# Changing a minibinder against an Exiguobacterium TetR-type protein

The target is an HTH tetR-type domain-containing protein from Exiguobacterium.

Target sequence: MTRQTIMHVALRQFAKKGFEATTLSTIGTECAMKKQSIYSHFTSKDALFLEIYDEALKNEIAYIDMWISRHEENHLKTLLPMFVEEYLSRHLLDDGMTFFYRFAFYAPEQFKTRIEVGTEQFISHLEAQFIALFKRHMEQLTSTSSPEACALHYLTLFDGLIVGCLYDSPKRYIQRKSAALDLFIHAFVKDDLLDD

Starting minibinder: MTEEEFEKALKKIKENLDEFLKEVEKSGGPKDERFFNAAIFLKMAVFRLLKHADEFSPKDREILLEDLIELLEILEERYEKAKKQ

This is the structural model for those sequences.
């Protein structure tokens, strides 16, 4: 309980104001704890950060696994747009996701290698999971490309849709998202008259 | 385009992206969360395409490369706009 409380508060402060501006003192104030009490759980700010990072990475990987497990029985035409929507909406509300992505971009120098390795682990896991997903739905795919190629095309499209959120009005973004997903589905997923 | 041409172009894009992101960090970092997310996903896309360069047809390689260049340009333009604020 207490250890997890410290980690949740610290995660939120790291995500909001960065590594340098977050101190054991500011964490302690929000936890209603003295700095010495935090030291009984964590030897340093660096140790606290790394434990939070490892948990954040694990949770991002687990989110992918859980999402796929919950939705893998849906037709590809349904689950592929759904993943984009739910992923985009999740990052606005999830402090752990905010923490993970902020430090993937702005790693403090002492953590740079650890965070680069973790980012590569996340990317590789995401690819493996989506390749497996497309293989499990192979009967829904046209013969245009392998399940592996289809999955990688989708993830590249997914990356582009996330970038597209930066510069468009909601209307233009919705139009671009619909067009890109429709083209992907038209090219790689078999036409099913009942699902059109 | 050939696999070798594709990998060479992707490595160039990776170098340009890495240099751009160093400049962003040096200037105090991005001002909004959506820039973070976009930069990370662009890094993921470049990493993915380098790792799997042999999985794409010659035509797909050209399309994907053009898309990445456009996305990088959008990110750079967004950053320059944010610097004024």
């Amino acid at each position: 309980m207490t250890r997890q409380t410290i980690m949740h508060v610290a995660l939120r402060q790291f995500a909001k104001k960065g590594f340098e501006a977050t101190t054991l003192s500011t964490i302690g104030t929000e936890c209603a704890m003295k700095k010495q009490s935090i030291y009984s759980h964590f030897t340093s700010k660096d140790a606290l950060f790394l434990e939070i990072y490892d948990e954040a990475l694990k949770n991002e990987i687990a989110y992918i696994d859980m999402w796929i497990s919950r939705h893998e029985e849906n037709h590809l035409k349904t689950l592929l747009p759904m993943f984009v929507e739910e992923y985009l909406s999740r990052h606005l509300l999830d402090d752990g996701m905010t923490f993970f992505y902020r430090f993937a971009f702005y790693a403090p120098e002492q953590f740079k290698t650890r965070i680069e390795v973790g980012t590569e682990q996340f990317i590789s896991h995401l690819e493996a999971q989506f390749i497996a997903l497309f293989k499990r739905h192979m009967e829904q795919l046209t013969s245009t490309s392998s399940p592996e190629a289809c999955a990688l095309h989708y993830l590249t499209l997914f990356d582009g849709l996330i970038v597209g959120c930066l510069y468009d009005s909601p209307k233009r973004y919705i139009q671009r998202k619909s067009a890109a997903l429709d083209l992907f589905i038209h090219a790689f997923v078999k036409d099913d008259l009942l699902d059109d | 385009m050939t696999e070798e041409e594709f990998e060479k172009a992707l490595k160039k894009i990776k170098e340009n992206l890495d240099e751009f992101l160093k400049e962003v960090e040096k200037s105090g970092g991005p001002k909004d969360e959506r820039f973070f997310n976009a930069a990370i996903f662009l890094k993921m896309a470049v990493f993915r395409l380098l790792k799997h360069a042999d999985e794409f047809s010659p035509k797909d390689r050209e399309i994907l490369l053009e898309d990445l260049i456009e996305l990088l340009e959008i990110l750079e333009e967004r950053y320059e706009k944010a610097k004024k604020q």

All structures and effects described here come from a structural model and are predictions that no experiment has verified.

1. What happens to binding when the starting binder carries F41W/E55I? It probably improves. In the binder's second helix, W41 keeps the phenylalanine's contacts with target Y87, F158, D159 and I162, and its larger ring also reaches Y101. Farther along, I55 still meets target L152 and adds E148 and A149. Fuller nonpolar packing at either site could explain the gain. This variant becomes the current lead.

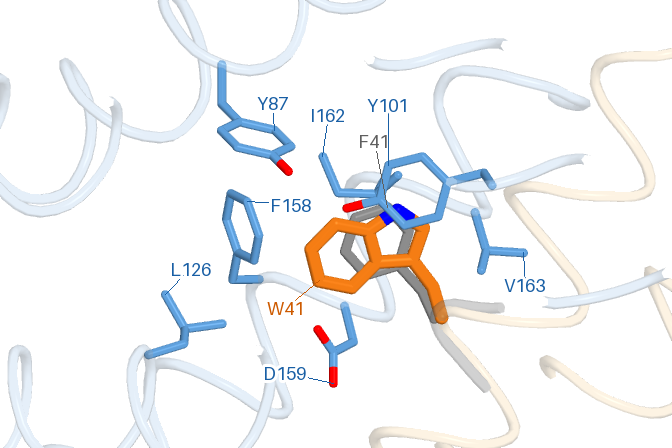
F41W near target Y87, Y101, F158 and I162, with the old side chain gray, the new one orange and target residues blue. Throughout, dashed lines are the polar contacts of just the one model drawn; the text counts only contacts that most of the models share.

2. Would F56K/D60R make a stronger or weaker binder than the current lead? Much weaker, the model predicts. The binder's loop residue F56 rests against target L152 and H153, and D60, in its third helix, also meets H153. The variant cannot be placed reliably on the target. Losing an aromatic ring or crowding two positive side chains near H153 may be responsible, and the pair is dropped.

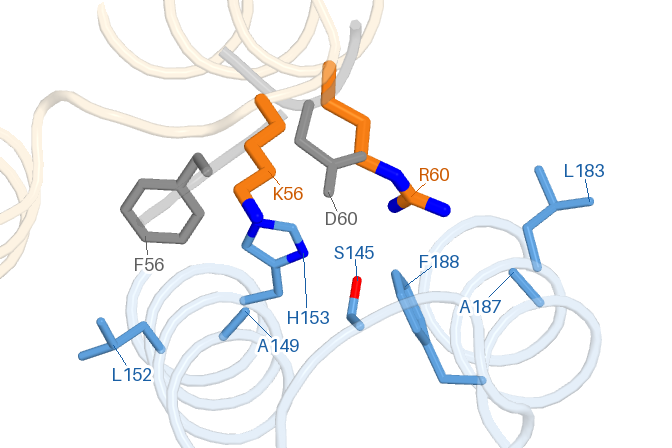
F56K/D60R near target A149, L152 and H153.

3. Should I prioritize M44A when choosing binders to make? No, predicted binding falls. From the binder's second helix, M44 reaches target F122 and I123, whereas alanine touches only I123. New contacts elsewhere, including a salt bridge from binder D67 to target K177, do not compensate. The short side chain probably leaves nonpolar space unfilled, so methionine stays.

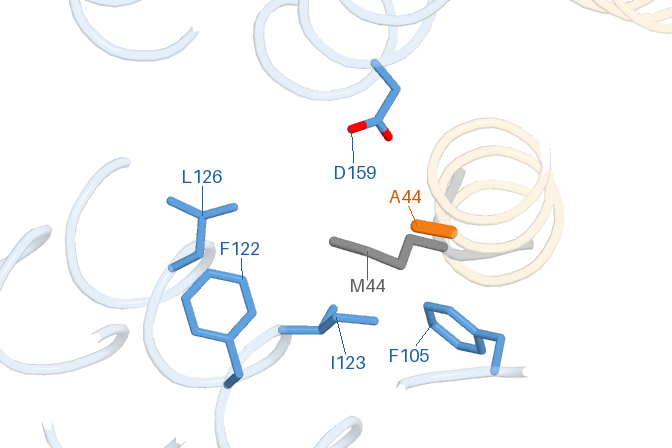
M44A near target F105, F122 and I123.

4. How does R48N alter recognition of the target? Predicted recognition worsens sharply. R48, in the binder's second helix, forms salt bridges with target E127 and D159 while lying against L152 and L155. Asparagine is neutral and much shorter, so it presumably cannot span the two acids. The model finds no dependable binding position, and the change is discarded.

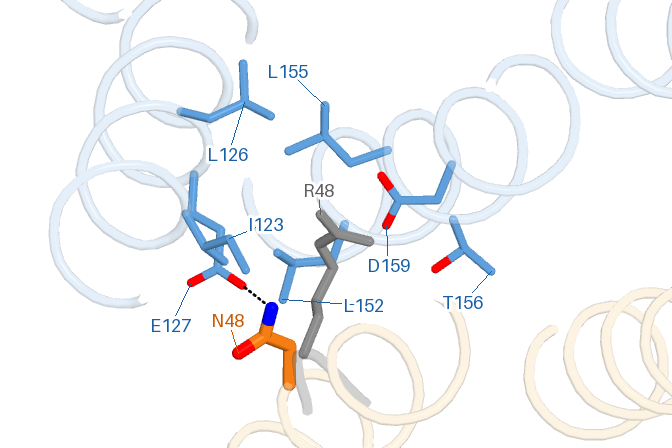
R48N near target E127, L155 and D159.

5. What does E70R/L71V do to binding? It is expected to impair it severely. In the binder's third helix, E70 only grazes target R176, while L71 sits against G160 and V163. The variant has no reliable placement. Arginine could repel R176, and valine is shorter and less suited to a helix than leucine, but the two effects cannot be separated. Neither change is kept.

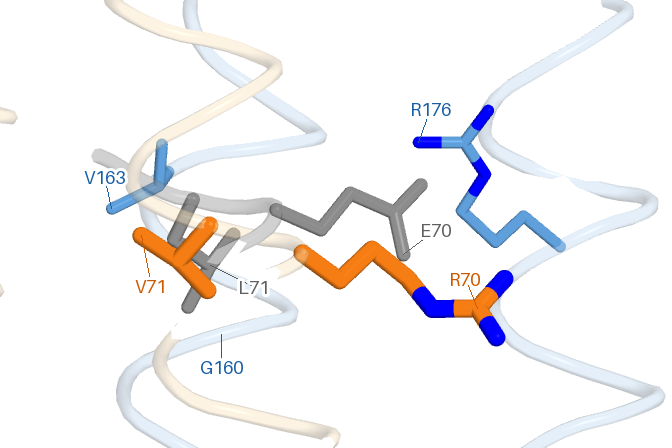
E70R/L71V near target G160, V163 and R176.

6. If we make F36M/E70A, do we lose affinity? Yes, predicted affinity falls steeply. Early in the binder's second helix, F36 nestles against target R102, F105 and Y106, a patch that suits a flat ring. The modelled complex becomes too uncertain to show new contacts. Losing that ring is a plausible cause, although both poor variants that replace binder E70 leave its role open too. The current lead stands.

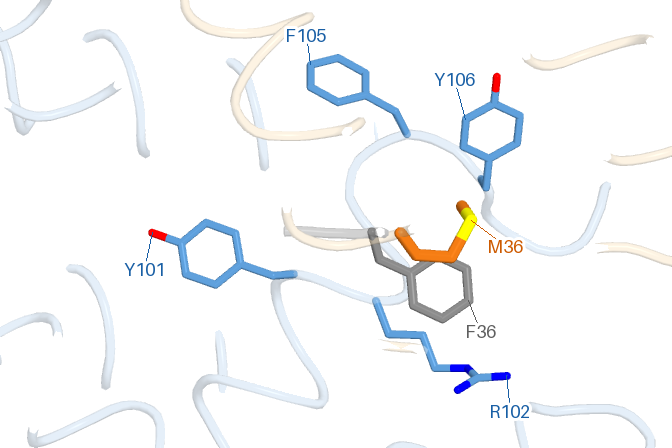
F36M near target R102, F105 and Y106.

7. What happens to binding when the binder carries D60N/I74D? It probably improves. Both changes lie in the third helix. N60 touches target H153, as the aspartate did. D74 keeps the isoleucine's contact with target Y167 and adds a hydrogen bond to it, despite approaching the negative D168. Elsewhere, binder L21 shifts from target F105 to Y106, and binder E25 gains a hydrogen bond to Y106. The added polar contacts may help, though neither change is tested alone. This is now the current lead.

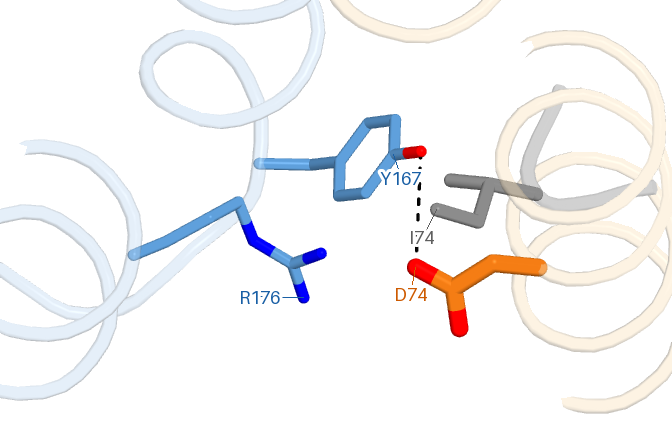
I74D near target Y167 and R176.

8. Would R48S give a stronger or weaker binder? Far weaker, by prediction. In the current lead, R48 still pairs with target E127 and D159 and leans on L155. Serine, like asparagine, leaves the binder without a credible position on the target. Together these single changes suggest that the site needs length and positive charge, and that polarity alone is insufficient. R48 stays.

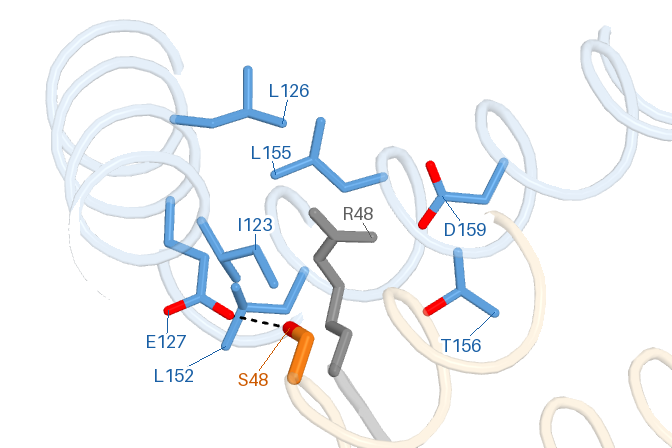
R48S near target E127, L155 and D159.

9. Should I prioritize I55Y/N60F? No, computed binding declines. Binder I55 touches target A149 and L152, but tyrosine retains only L152. F60 meets target H153 just as asparagine does, and binder W41 loses its contact with target F158. The bulky rings find no new partners and may shift the fit, so the pair is set aside.

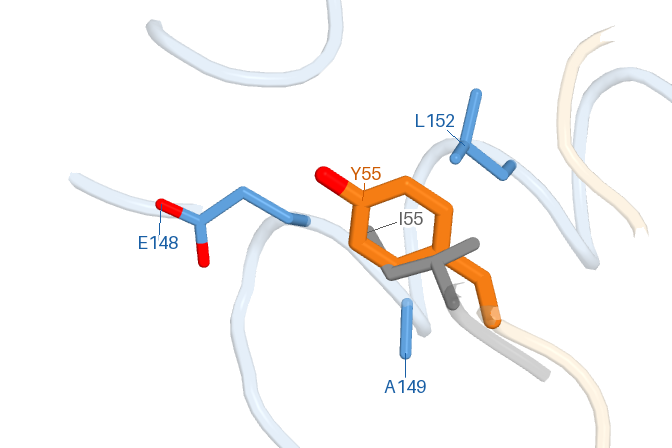
I55Y near target E148, A149 and L152.

10. How does L42P alter recognition? The model expects it to worsen greatly. L42 touches target V163 from within the binder's second helix, next to W41. Proline lacks the backbone hydrogen that a helix needs and probably distorts this central stretch. No trustworthy complex emerges, and leucine is retained.

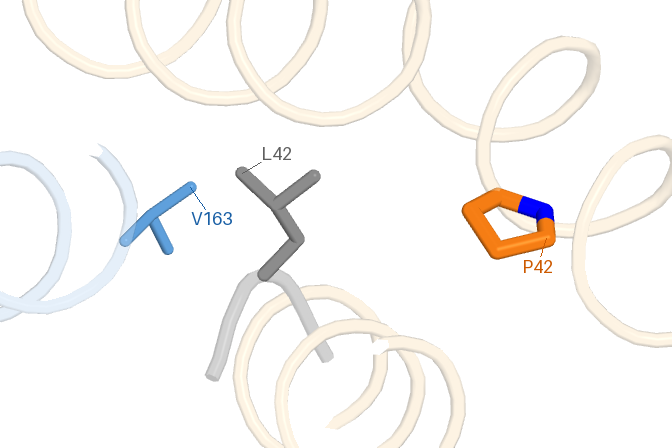
L42P near target V163, with the variant laid onto the earlier design's pose.

11. What does K22R/R78Y do to binding? It is predicted to impair it heavily. K22, in the binder's first helix, only brushes target Y106. R78, in the third, lies against target Y167 and forms a salt bridge with D168, though near the positive R172. The variant's placement is unresolved. K22R preserves charge, so trading a flexible cation for a neutral ring at 78 is the likelier cause, but it is not isolated. Both changes are dropped.

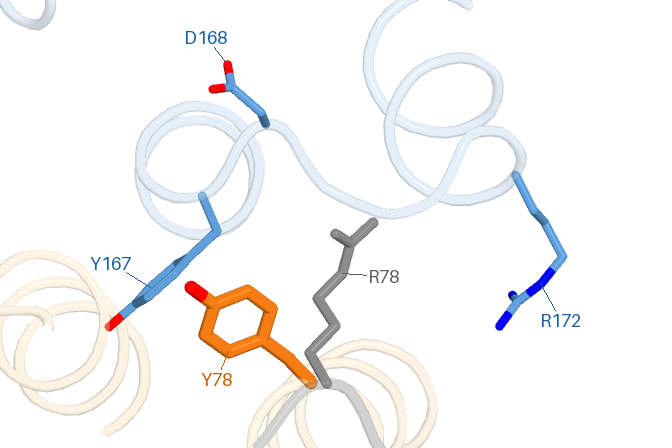
R78Y near target Y167, D168 and R172.

12. If we make E33G/I55P, do we lose affinity? Yes, the predicted loss is large. Binder E33 has only glancing contact with target A15 and K16, and glycine has no consistent partner. P55 keeps target A149 but gives up L152. The binder also loses K43's hydrogen bond to the backbone of target F105 and K51's salt bridge to target E120, while gaining a few contacts elsewhere. Glycine and proline may loosen opposite ends of the second helix. The current lead is unchanged.

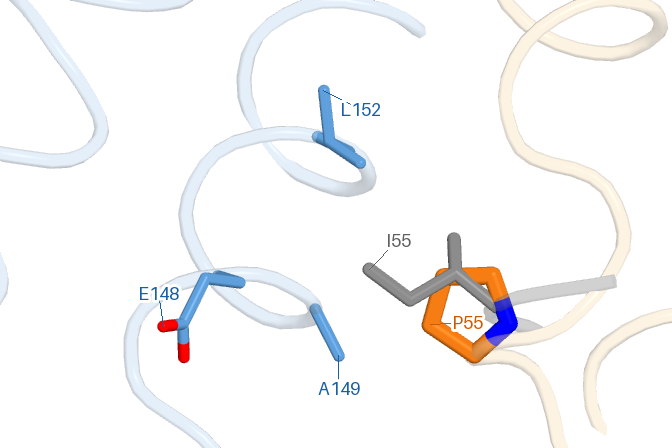
I55P near target E148, A149 and L152.

13. What happens to binding when the binder carries L21P/A38D? It probably deteriorates badly. L21, in the first helix, touches target Y106, and A38, in the second, fits against target Y167. The model cannot settle on a complex. Proline could disrupt its helix, and aspartate could force a charge into a tight, mostly nonpolar spot. Either might suffice, and neither is carried forward.

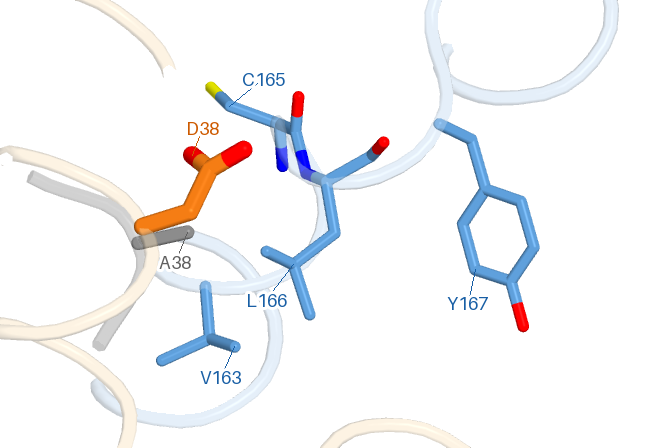
A38D near target V163, L166 and Y167.

14. Would R34A/F56L make a stronger or weaker binder? Much weaker, according to the model. R34, early in the binder's second helix, scarcely meets target L166, while F56 rests on target H153. The variant's position is uncertain, and it is discarded. Both variants that replace F56 fare very poorly, which hints that its ring matters, but each carries a second change.

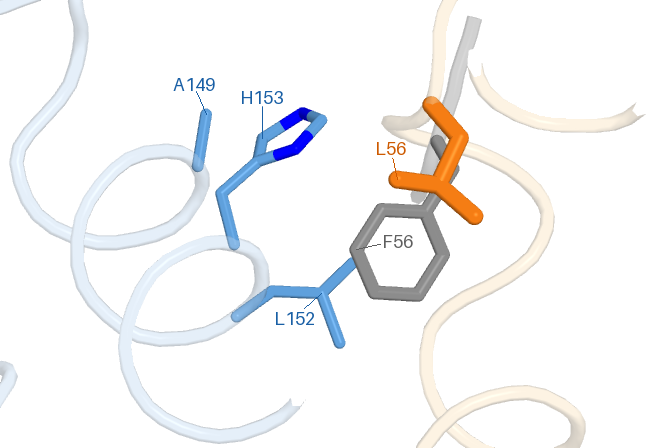
F56L near target A149, L152 and H153.

15. Should I prioritize R78K? Yes, predicted binding rises. Lysine keeps the contact with target Y167 and remains near R172, but the salt bridge to D168 is absent in this model. Elsewhere, binder F35 gains contact with target Y167, and binder R48 fits more closely against target E127. The local contacts do not explain the gain, though a slimmer cation may let the neighbors settle. The variant becomes the current lead.

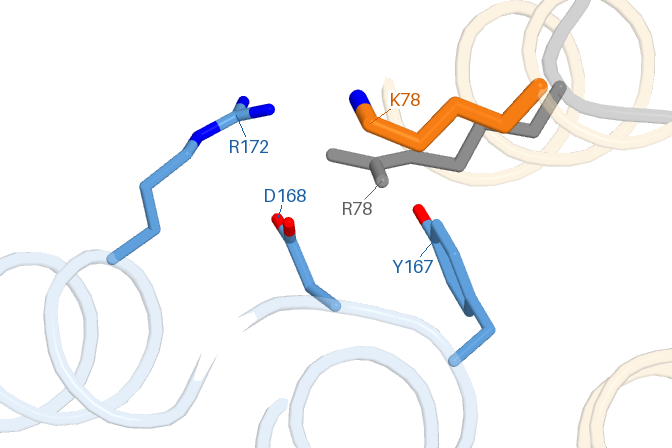
R78K near target Y167, D168 and R172.

16. How does D67Y alter recognition? Predicted recognition improves. In the current lead, D67 of the third helix has no lasting target contact. Tyrosine lies against target L157 and G160 and hydrogen bonds to the backbone of L157 and L161. Glycine's lack of a side chain plausibly leaves room for the ring, while the hydroxyl anchors it. Binder L42 loses target V163, but binder A38 gains L166 and the backbone of binder L75 bonds to Y167. This variant takes over as the current lead.

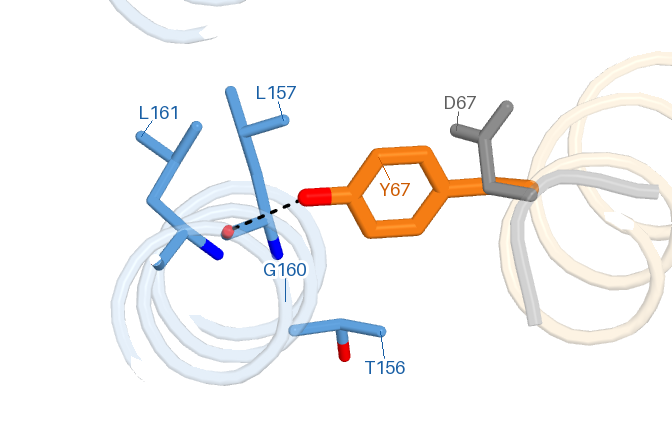
D67Y near target L157, G160 and L161.

17. What does F35Y do to binding? It leaves predicted binding about the same. At the start of the binder's second helix, either ring rests against target Y167, and the added hydroxyl finds no hydrogen bond to the target. New contacts from binder R34 to target L166 and from binder K51 to target E120 bring no clear benefit, so F35 stays.

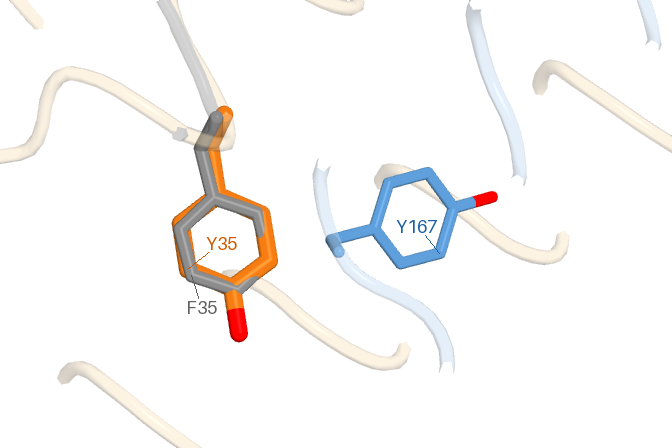
F35Y beside target Y167.

The best design overall is variant 16, which carries F41W/E55I/D60N/D67Y/I74D/R78K. It is predicted to bind far better than the starting minibinder, and its interface is modelled with confidence.

Final sequence: MTEEEFEKALKKIKENLDEFLKEVEKSGGPKDERFFNAAIWLKMAVFRLLKHADIFSPKNREILLEYLIELLEDLEEKYEKAKKQ

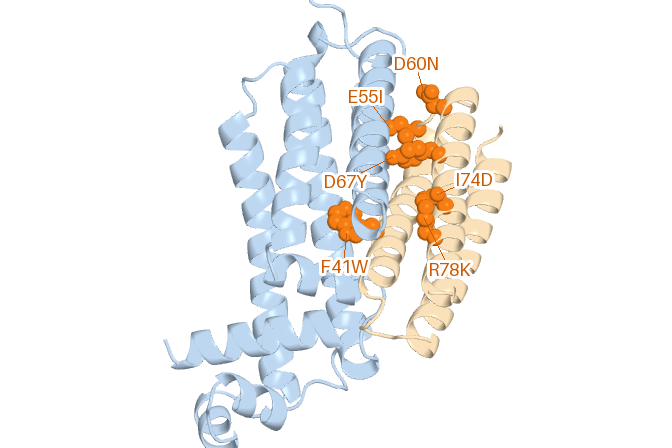
The final complex, with the target pale blue, the binder pale orange and side chains that differ from the start as orange spheres.

The predictions favor a binder whose intact second helix carries the center of the interface. They support arginine at binder position 48 to bridge target E127 and D159, a long nonpolar side chain at 44 to reach target I123, and a large aromatic at 41 among target Y87, Y101 and F158. On the evidence of paired changes, they also favor isoleucine at 55 and phenylalanine at 56 by target L152 and H153, an aromatic at 36 by target Y106, and a small residue at 38.

On the binder's third helix, the model favors tyrosine at 67, over target G160, and lysine at 78, by target Y167. Aspartate at 74 is supported only together with N60; in the final complex it bonds to target Y167 and pairs with R172 and R176, while binder K78 pairs with target D168. Binder position 35 accepts phenylalanine or tyrosine.

The predictions argue against short replacements for binder R48 or M44 and against proline in the contacting helices. More tentatively, they disfavor a charge at 38, a shorter side chain at 71 and the loss of the rings at 36 and 56.